Side-chain changes in a minibinder against a phosphoribulokinase/uridine kinase domain

Target, a phosphoribulokinase/uridine kinase domain-containing protein from Actinomycetota: MQLIAALSDLCSEKERPIIAIDGPAGAGKTTLAHEIFLALSPQMSVNVIHMDDLYNGWDNALGEDLTSVLQYLAAQHRNISAAEMRRYNWTRSSFGESESIAPADLLILEGVGSGDKSLQDELAALIWIDIDPEIGVMRVIARDGHQVEDEMKKWLGTQQEYFSQHSTREKADFILTT

Starting binder, 70 residues: MSLSEELIEEVIELLESGEKPSLEELEELFSEFVEAMSESGLFPSDPEFERAYELYQKMMRAIQKKKKKQ

The predicted pose of the binder on its target:
């Protein structure tokens, strides 16, 4: 409740607000994005974009390609323009067809990489959900099965390097614990 | 108040009407649909929520298209 009220105020004070929800895998970022969507959607239209849909597989998830897509989405949002987006199909290991996303009043970016340093000054809020990264990975493996275990263990290092390079936790406006 | 089958059908019928609904009709139904979604109690993992969010997106596209033609 207190967080939602604060976000509502920040969104009303900023032109074309963007909220990013970042933090280690398994932290509950998607659930929080859903809660924010439901709470704010009666007063403003909302797009929720999931980083999992934007990663080019495990090995090319975080980096300049993701940064470029996020900059494009932010620019289209800022200009009240539709965005063309492709969702990564994890079964086929490739991006699907282009989808047109209508502009909304609020853009929520959720997932590891959403708090990209090139966007941080533009965000209405950067939310970090704090969790022990090892616990977070265990949650993902429990949810998705043992077949993701090797990739998720590598992900521990991948996400830590990203968070260090982008100062994501240090730049967060809100730090939440689970 | 809840995402009823009647409301979902009404949204689908309106979206299938092509260019016939006015901007006012689209915006009114959109507002009603958003309120129903907000009060639904659905979790993000529920298939019903995923379906509802897809319709939400389609309505936003229809509204945008109408605004560009006006």

The target site comprises a helical stretch (Thr31, His34, Glu35, Phe37, Leu38, Ser41, Pro42), a loop and strand from Ser45 to Val48, and nearby Ala82, Ser100 and Ala102 to Ala104. The binder faces it with helix 2, helix 3 and the loop between them. No binder here has been made or assayed; all structures and outcomes are computed. Changes always refer to the binder, and each design is compared with its parent, the best design so far.

1. The change p.Met60Trp replaces a helix 3 methionine that grazes the target's Ser45, Val46, Asn47, Ala102 and Ala104. Introducing it is predicted to lower binding sharply. No reliable complex emerges, perhaps because the rigid indole needs more room than the flexible methionine. The starting binder remains the parent.

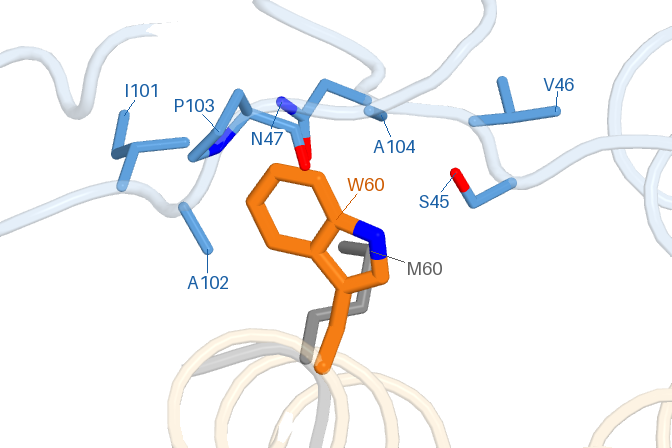
p.Met60Trp overlaid on the parent's pose near Ser45, Val46, Asn47 and Ala104, with the old side chain gray, the new one orange and target residues blue. The close-ups each come from a single predicted structure, whose polar contacts are dashed; some don't hold up in repeat predictions, and the text doesn't count them.

2. Gln64, in helix 3, rests against the target's Ala102 and Pro103. Assuming the binder acquires p.Gln64Ile, the complex is expected to be far less stable. Its geometry becomes uncertain. Although both partners are nonpolar, short, branched isoleucine may fit them less well than the longer glutamine, which is kept.

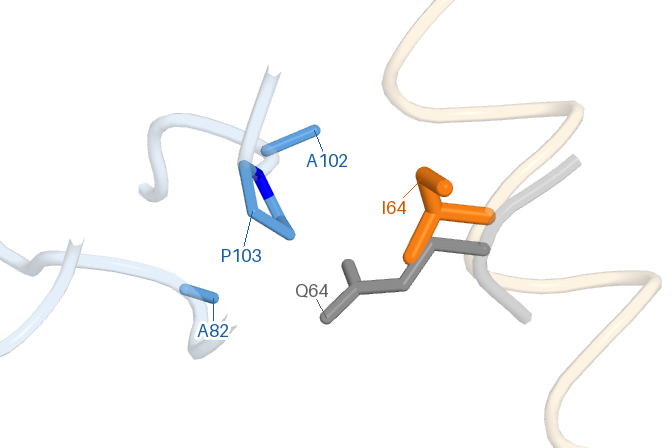
p.Gln64Ile with target Ala82, Ala102 and Pro103.

3. In p.Phe43Glu/p.Tyr56Asn, the loop residue Phe43 only brushes the target's His34, while Tyr56 of helix 3 packs against Phe37 and hydrogen-bonds to the Val46 backbone. The predicted consequence is strengthened binding. Glu43 skims Leu38, and Asn56 keeps the Phe37 contact without the hydrogen bond. The binder's Leu42 loses its backbone hydrogen bond to His34, but its Pro44 gains Thr31, Glu35 and Leu38. The loop may sit better on the target helix, though neither change can be credited alone. This design becomes the parent.

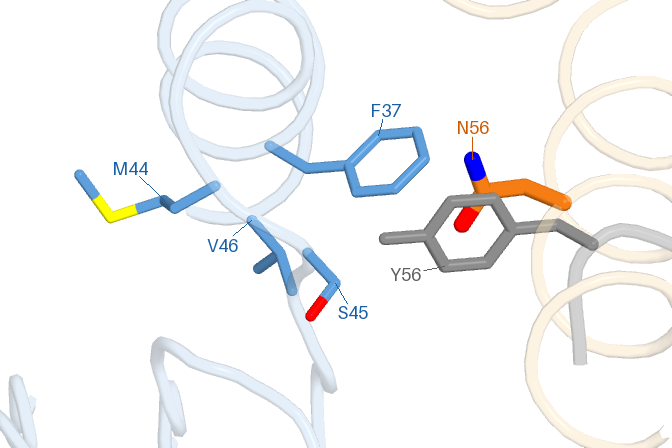
p.Tyr56Asn with target Phe37, Met44, Ser45 and Val46.

4. The loop residue Leu42 now barely reaches the target's Leu38. With p.Leu42Met, the modelled association seems to improve. Met42 packs against Leu38, probably because its longer, unbranched chain closes the gap while remaining hydrophobic. The change is carried forward.

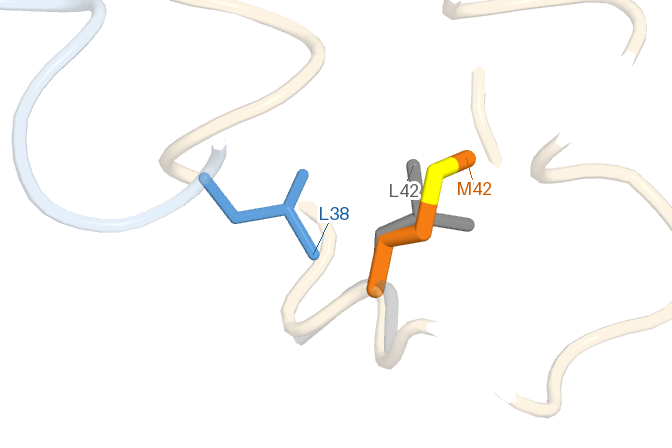
p.Leu42Met with target Leu38.

5. The pair p.Phe49Glu/p.Asn56Asp alters two helix 3 residues: Phe49 lies against the target's His34, Phe37 and Leu38, and Asn56 against Phe37. In the prediction, this variant seems to bind far less strongly than the parent. It finds no dependable position, plausibly because two carboxylates are costly to strip of water beside a largely nonpolar patch. Both changes are dropped.

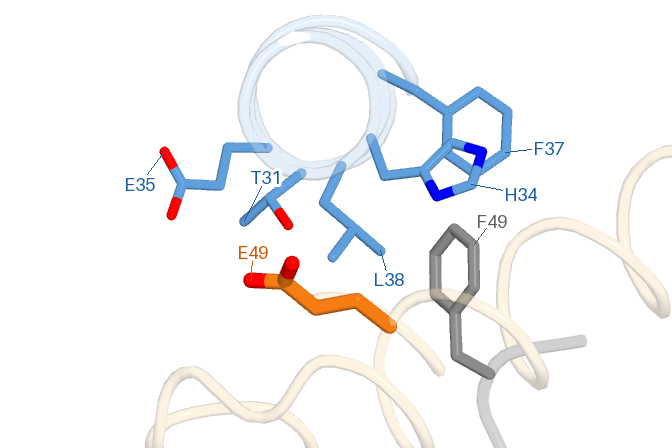
p.Phe49Glu overlaid on the parent's pose near target His34, Phe37 and Leu38.

6. In the loop, Met42 contacts the target's Leu38, and Pro44 contacts Thr31, His34, Glu35 and Leu38. For the p.Met42His/p.Pro44His variant, the computed strength of binding shrinks greatly. No convincing arrangement remains. Polar rings may suit Leu38 poorly, and losing proline may loosen the loop, but the effects cannot be separated. The parent stands.

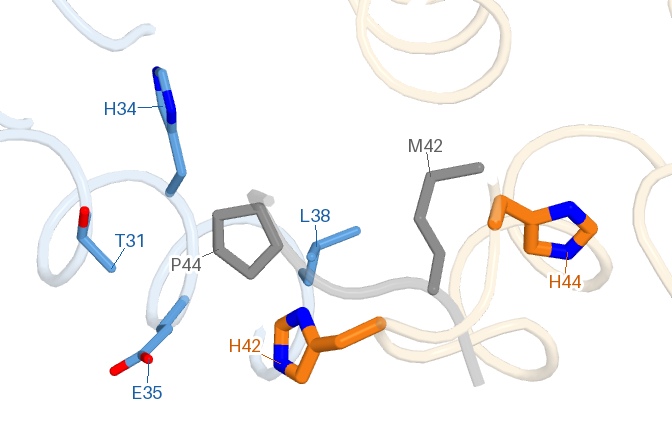
p.Met42His/p.Pro44His overlaid on the parent's pose near target Thr31, His34, Glu35 and Leu38.

7. The pair p.Met42Phe/p.Tyr53Phe alters the loop's contact with target Leu38 and a helix 3 tyrosine that packs against Phe37 and Val48 and hydrogen-bonds to the Val48 backbone. Introducing it is expected to lower binding severely. The binder cannot be placed with confidence. Phe53 lacks the hydroxyl for that bond, and a ring at 42 may crowd Leu38; either could be responsible. Neither is kept.

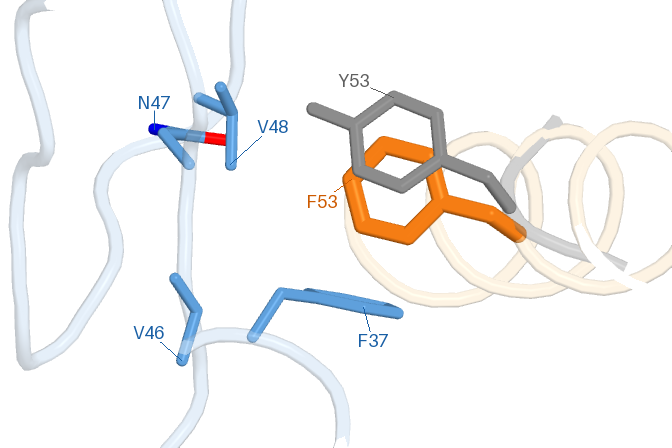
p.Tyr53Phe overlaid on the parent's pose near target Phe37, Val46, Asn47 and Val48.

8. Glu43, in the loop, skims the target's Leu38, while Phe49 covers His34, Phe37 and Leu38. Assuming the binder acquires p.Glu43Arg/p.Phe49Leu, the modelled complex is much less stable. Its arrangement is unresolved. Leucine may cover too little of the patch, although the charge reversal could also contribute. The parent is retained.

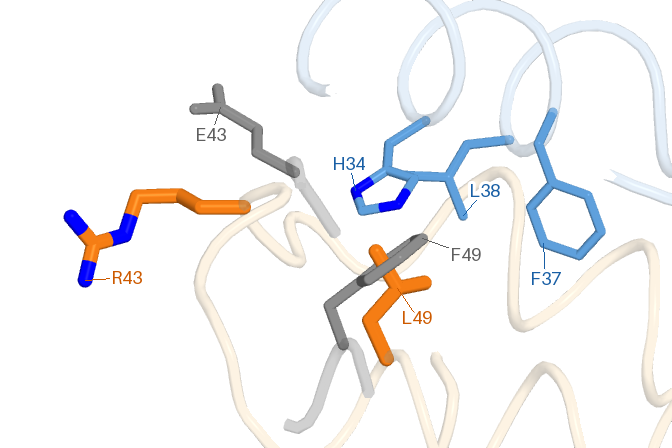
p.Glu43Arg/p.Phe49Leu with target His34, Phe37 and Leu38.

9. The change p.Met60Trp returns in the current parent, where Met60 packs against the target's Ser45 and Ala104. The predicted consequence is greatly weakened binding. Again no trustworthy complex forms, consistent with a space too tight for tryptophan. Methionine stays.

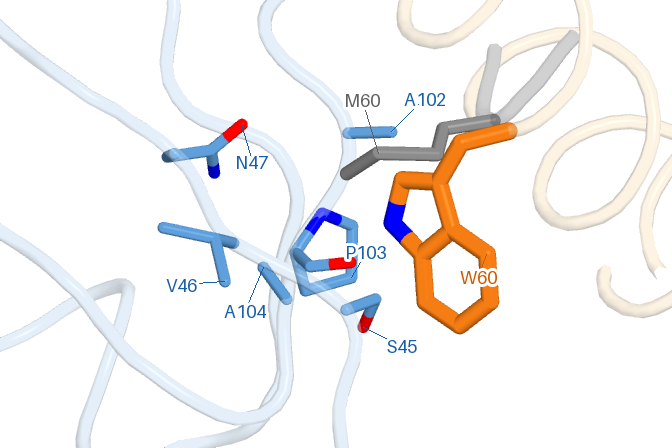
p.Met60Trp overlaid on the parent's pose near target Ser45, Val46, Ala102 and Ala104.

10. Tyr53 meets the target's Phe37 and Val48 and hydrogen-bonds to the Val48 backbone. With p.Tyr53Leu alone, the predicted association seems to deteriorate badly. No clear binding mode survives. Leucine has neither ring nor hydroxyl, so hydrophobicity alone appears insufficient here. Tyrosine is kept.

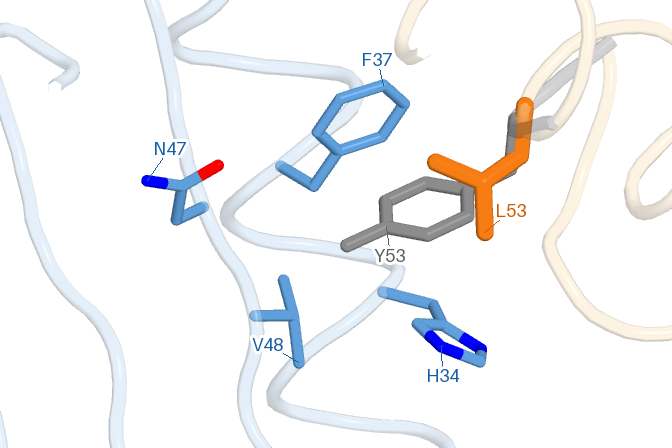
p.Tyr53Leu overlaid on the parent's pose near target His34, Phe37, Asn47 and Val48.

11. Arg61 of helix 3 initially hydrogen-bonds to the target's Ser100 backbone, but in this parent only grazes Ser100 and Ala102. The p.Arg61Glu variant seems, by computation, to bind more strongly than the parent. Glu61 is equally peripheral, so its own contacts do not explain the gain. The binder's Gln57, one turn away, gains a hydrogen bond to the Val46 backbone, suggesting an indirect effect. This design is the new parent.

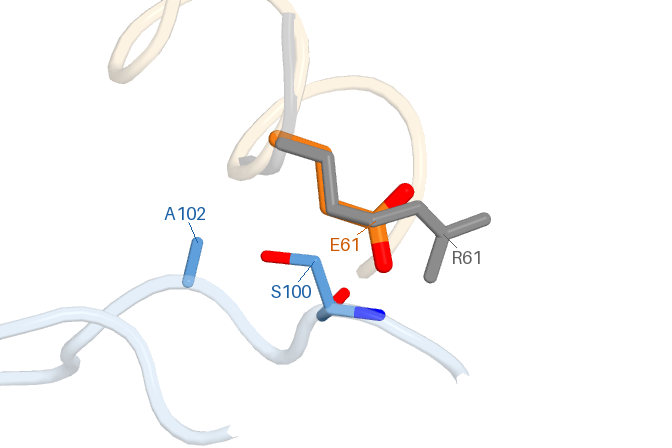
p.Arg61Glu with target Ser100 and Ala102.

12. In p.Met1Gly/p.Met60Trp, the N-terminal Met1 has no lasting target contact, while Met60 rests on the target's Ser45 and Ala104. The predicted strength of binding shrinks steeply. Gly1 also stays off the target. Trp60 keeps Ser45 and hydrogen-bonds to the Pro103 backbone, but loses Ala104, and the binder's Gln64 no longer packs against Pro103. The new bond apparently cannot repay the disturbed packing. Both changes are discarded.

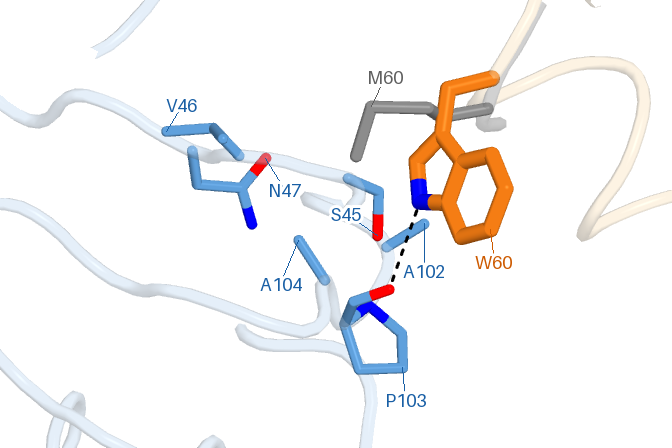
p.Met60Trp with target Ser45, Ala102, Pro103 and Ala104.

13. Next p.Met60Trp is made alone in the same parent, again replacing the contact with target Ser45 and Ala104. Introducing it is predicted to lower binding drastically. The binder has no well-defined placement. Similar losses in different backgrounds point to tryptophan itself, probably its bulk, and the parent is unchanged.

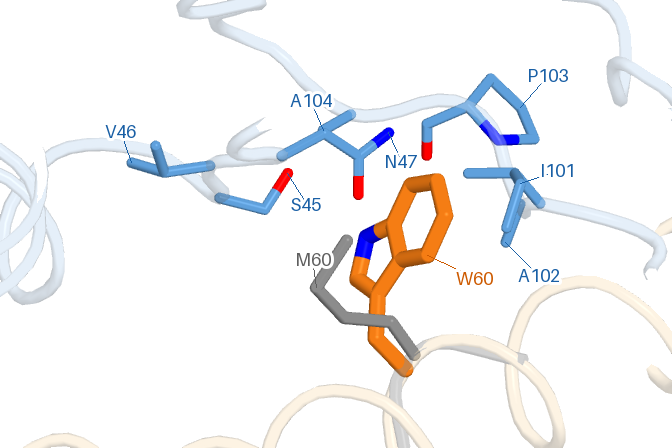
p.Met60Trp overlaid on the parent's pose near target Ser45, Asn47, Pro103 and Ala104.

14. Ser31, in the binder's helix 2, makes no persistent contact with the target. Assuming the binder acquires p.Ser31Lys, the complex is expected to be about as stable as before. Lys31 also stays clear, presumably leaving its charge in water. The change is not adopted.

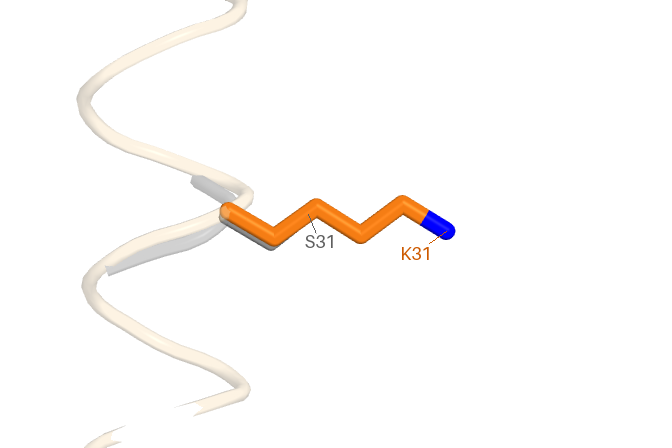
p.Ser31Lys, with no target residue near enough to draw.

15. The pair p.Val34Tyr/p.Phe49His replaces a helix 2 valine lying against the target's Ser41 and the ring covering His34, Phe37 and Leu38. The computed consequence is much weaker binding. The binding orientation becomes doubtful. Tyrosine may be too large, histidine too polar, or both. The parent stands.

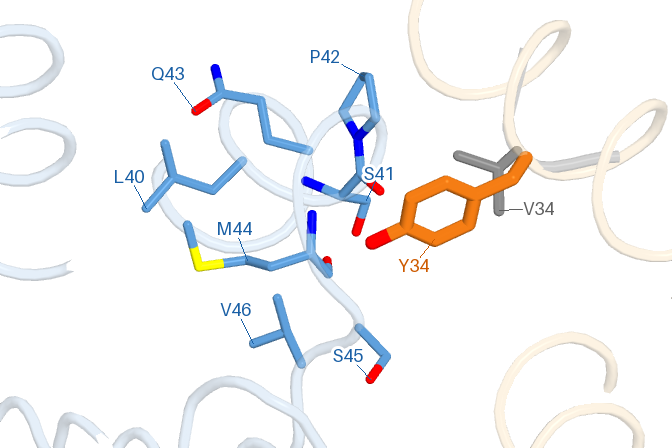
p.Val34Tyr overlaid on the parent's pose near target Leu40, Ser41, Pro42 and Val46.

16. Ser38 of helix 2 lightly touches the target's Pro42. With p.Ser38Ala, the modelled association seems to hold. Ala38 makes the same slight contact, suggesting that the hydroxyl contributes little. The parent keeps serine.

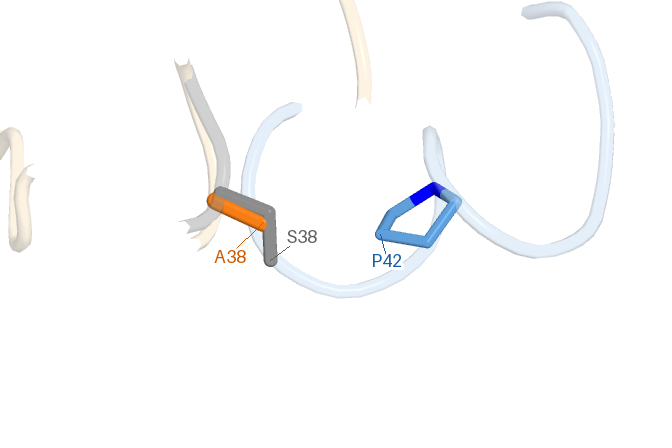
p.Ser38Ala with target Pro42.

17. The single change p.Phe49Met replaces the ring that lies against the target's His34, Phe37 and Leu38. This variant seems, in the prediction, to bind far less strongly than the parent. Met49 reaches the same residues, but the binder's Met42 loses its packing on Leu38 and its Gln57 loses the bond to Val46. A flat, rigid, nonpolar ring may brace the wider interface as a flexible chain cannot. Phenylalanine stays.

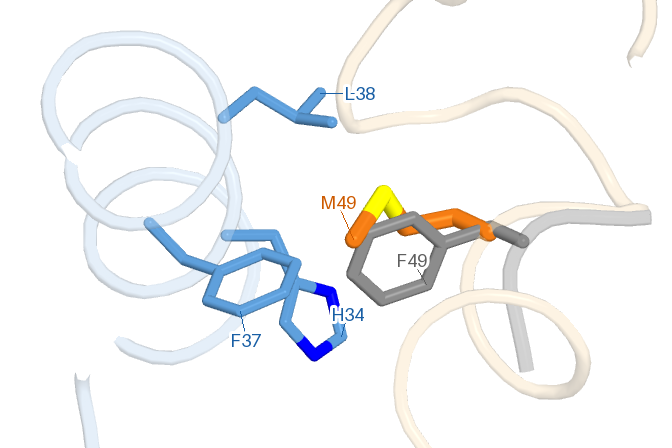
p.Phe49Met with target His34, Phe37 and Leu38.

The best binder is design 11, carrying p.Leu42Met/p.Phe43Glu/p.Tyr56Asn/p.Arg61Glu. It is predicted to bind far better than the starting binder, through a confidently modelled interface.

Final binder: MSLSEELIEEVIELLESGEKPSLEELEELFSEFVEAMSESGMEPSDPEFERAYELNQKMMEAIQKKKKKQ

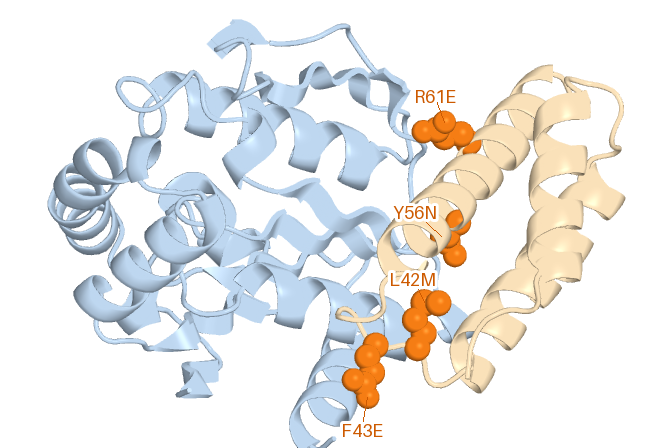
The final complex, with the target pale blue, the binder pale orange and side chains that differ from the start as orange spheres.

The predictions favor close, largely nonpolar coverage of the target's His34, Phe37 and Leu38. On the binder, this means phenylalanine at 49, flexible methionine at 42 and proline at 44, supported by Met37 and Asn56, with Val34 against target Ser41. Along the target strand, they favor tyrosine at 53 to combine packing with a bond to the Val48 backbone, while Gln57 bonds to Val46 and Asn47. Slender Met60 and Gln64 suit the surface formed by target Ser45 and Ala102 to Ala104. At the margins, glutamate is preferred to arginine at binder position 61 and accepted at 43, while Lys31 and Ala38 make little difference.

The predictions argue against tryptophan at 60, isoleucine at 64, leucine at 53 and methionine at 49. Other replacements of Phe49, rings at 42, histidine at 44, phenylalanine at 53, tyrosine at 34, arginine at 43 and aspartate at 56 also fare poorly, but only in pairs, so their individual costs remain uncertain.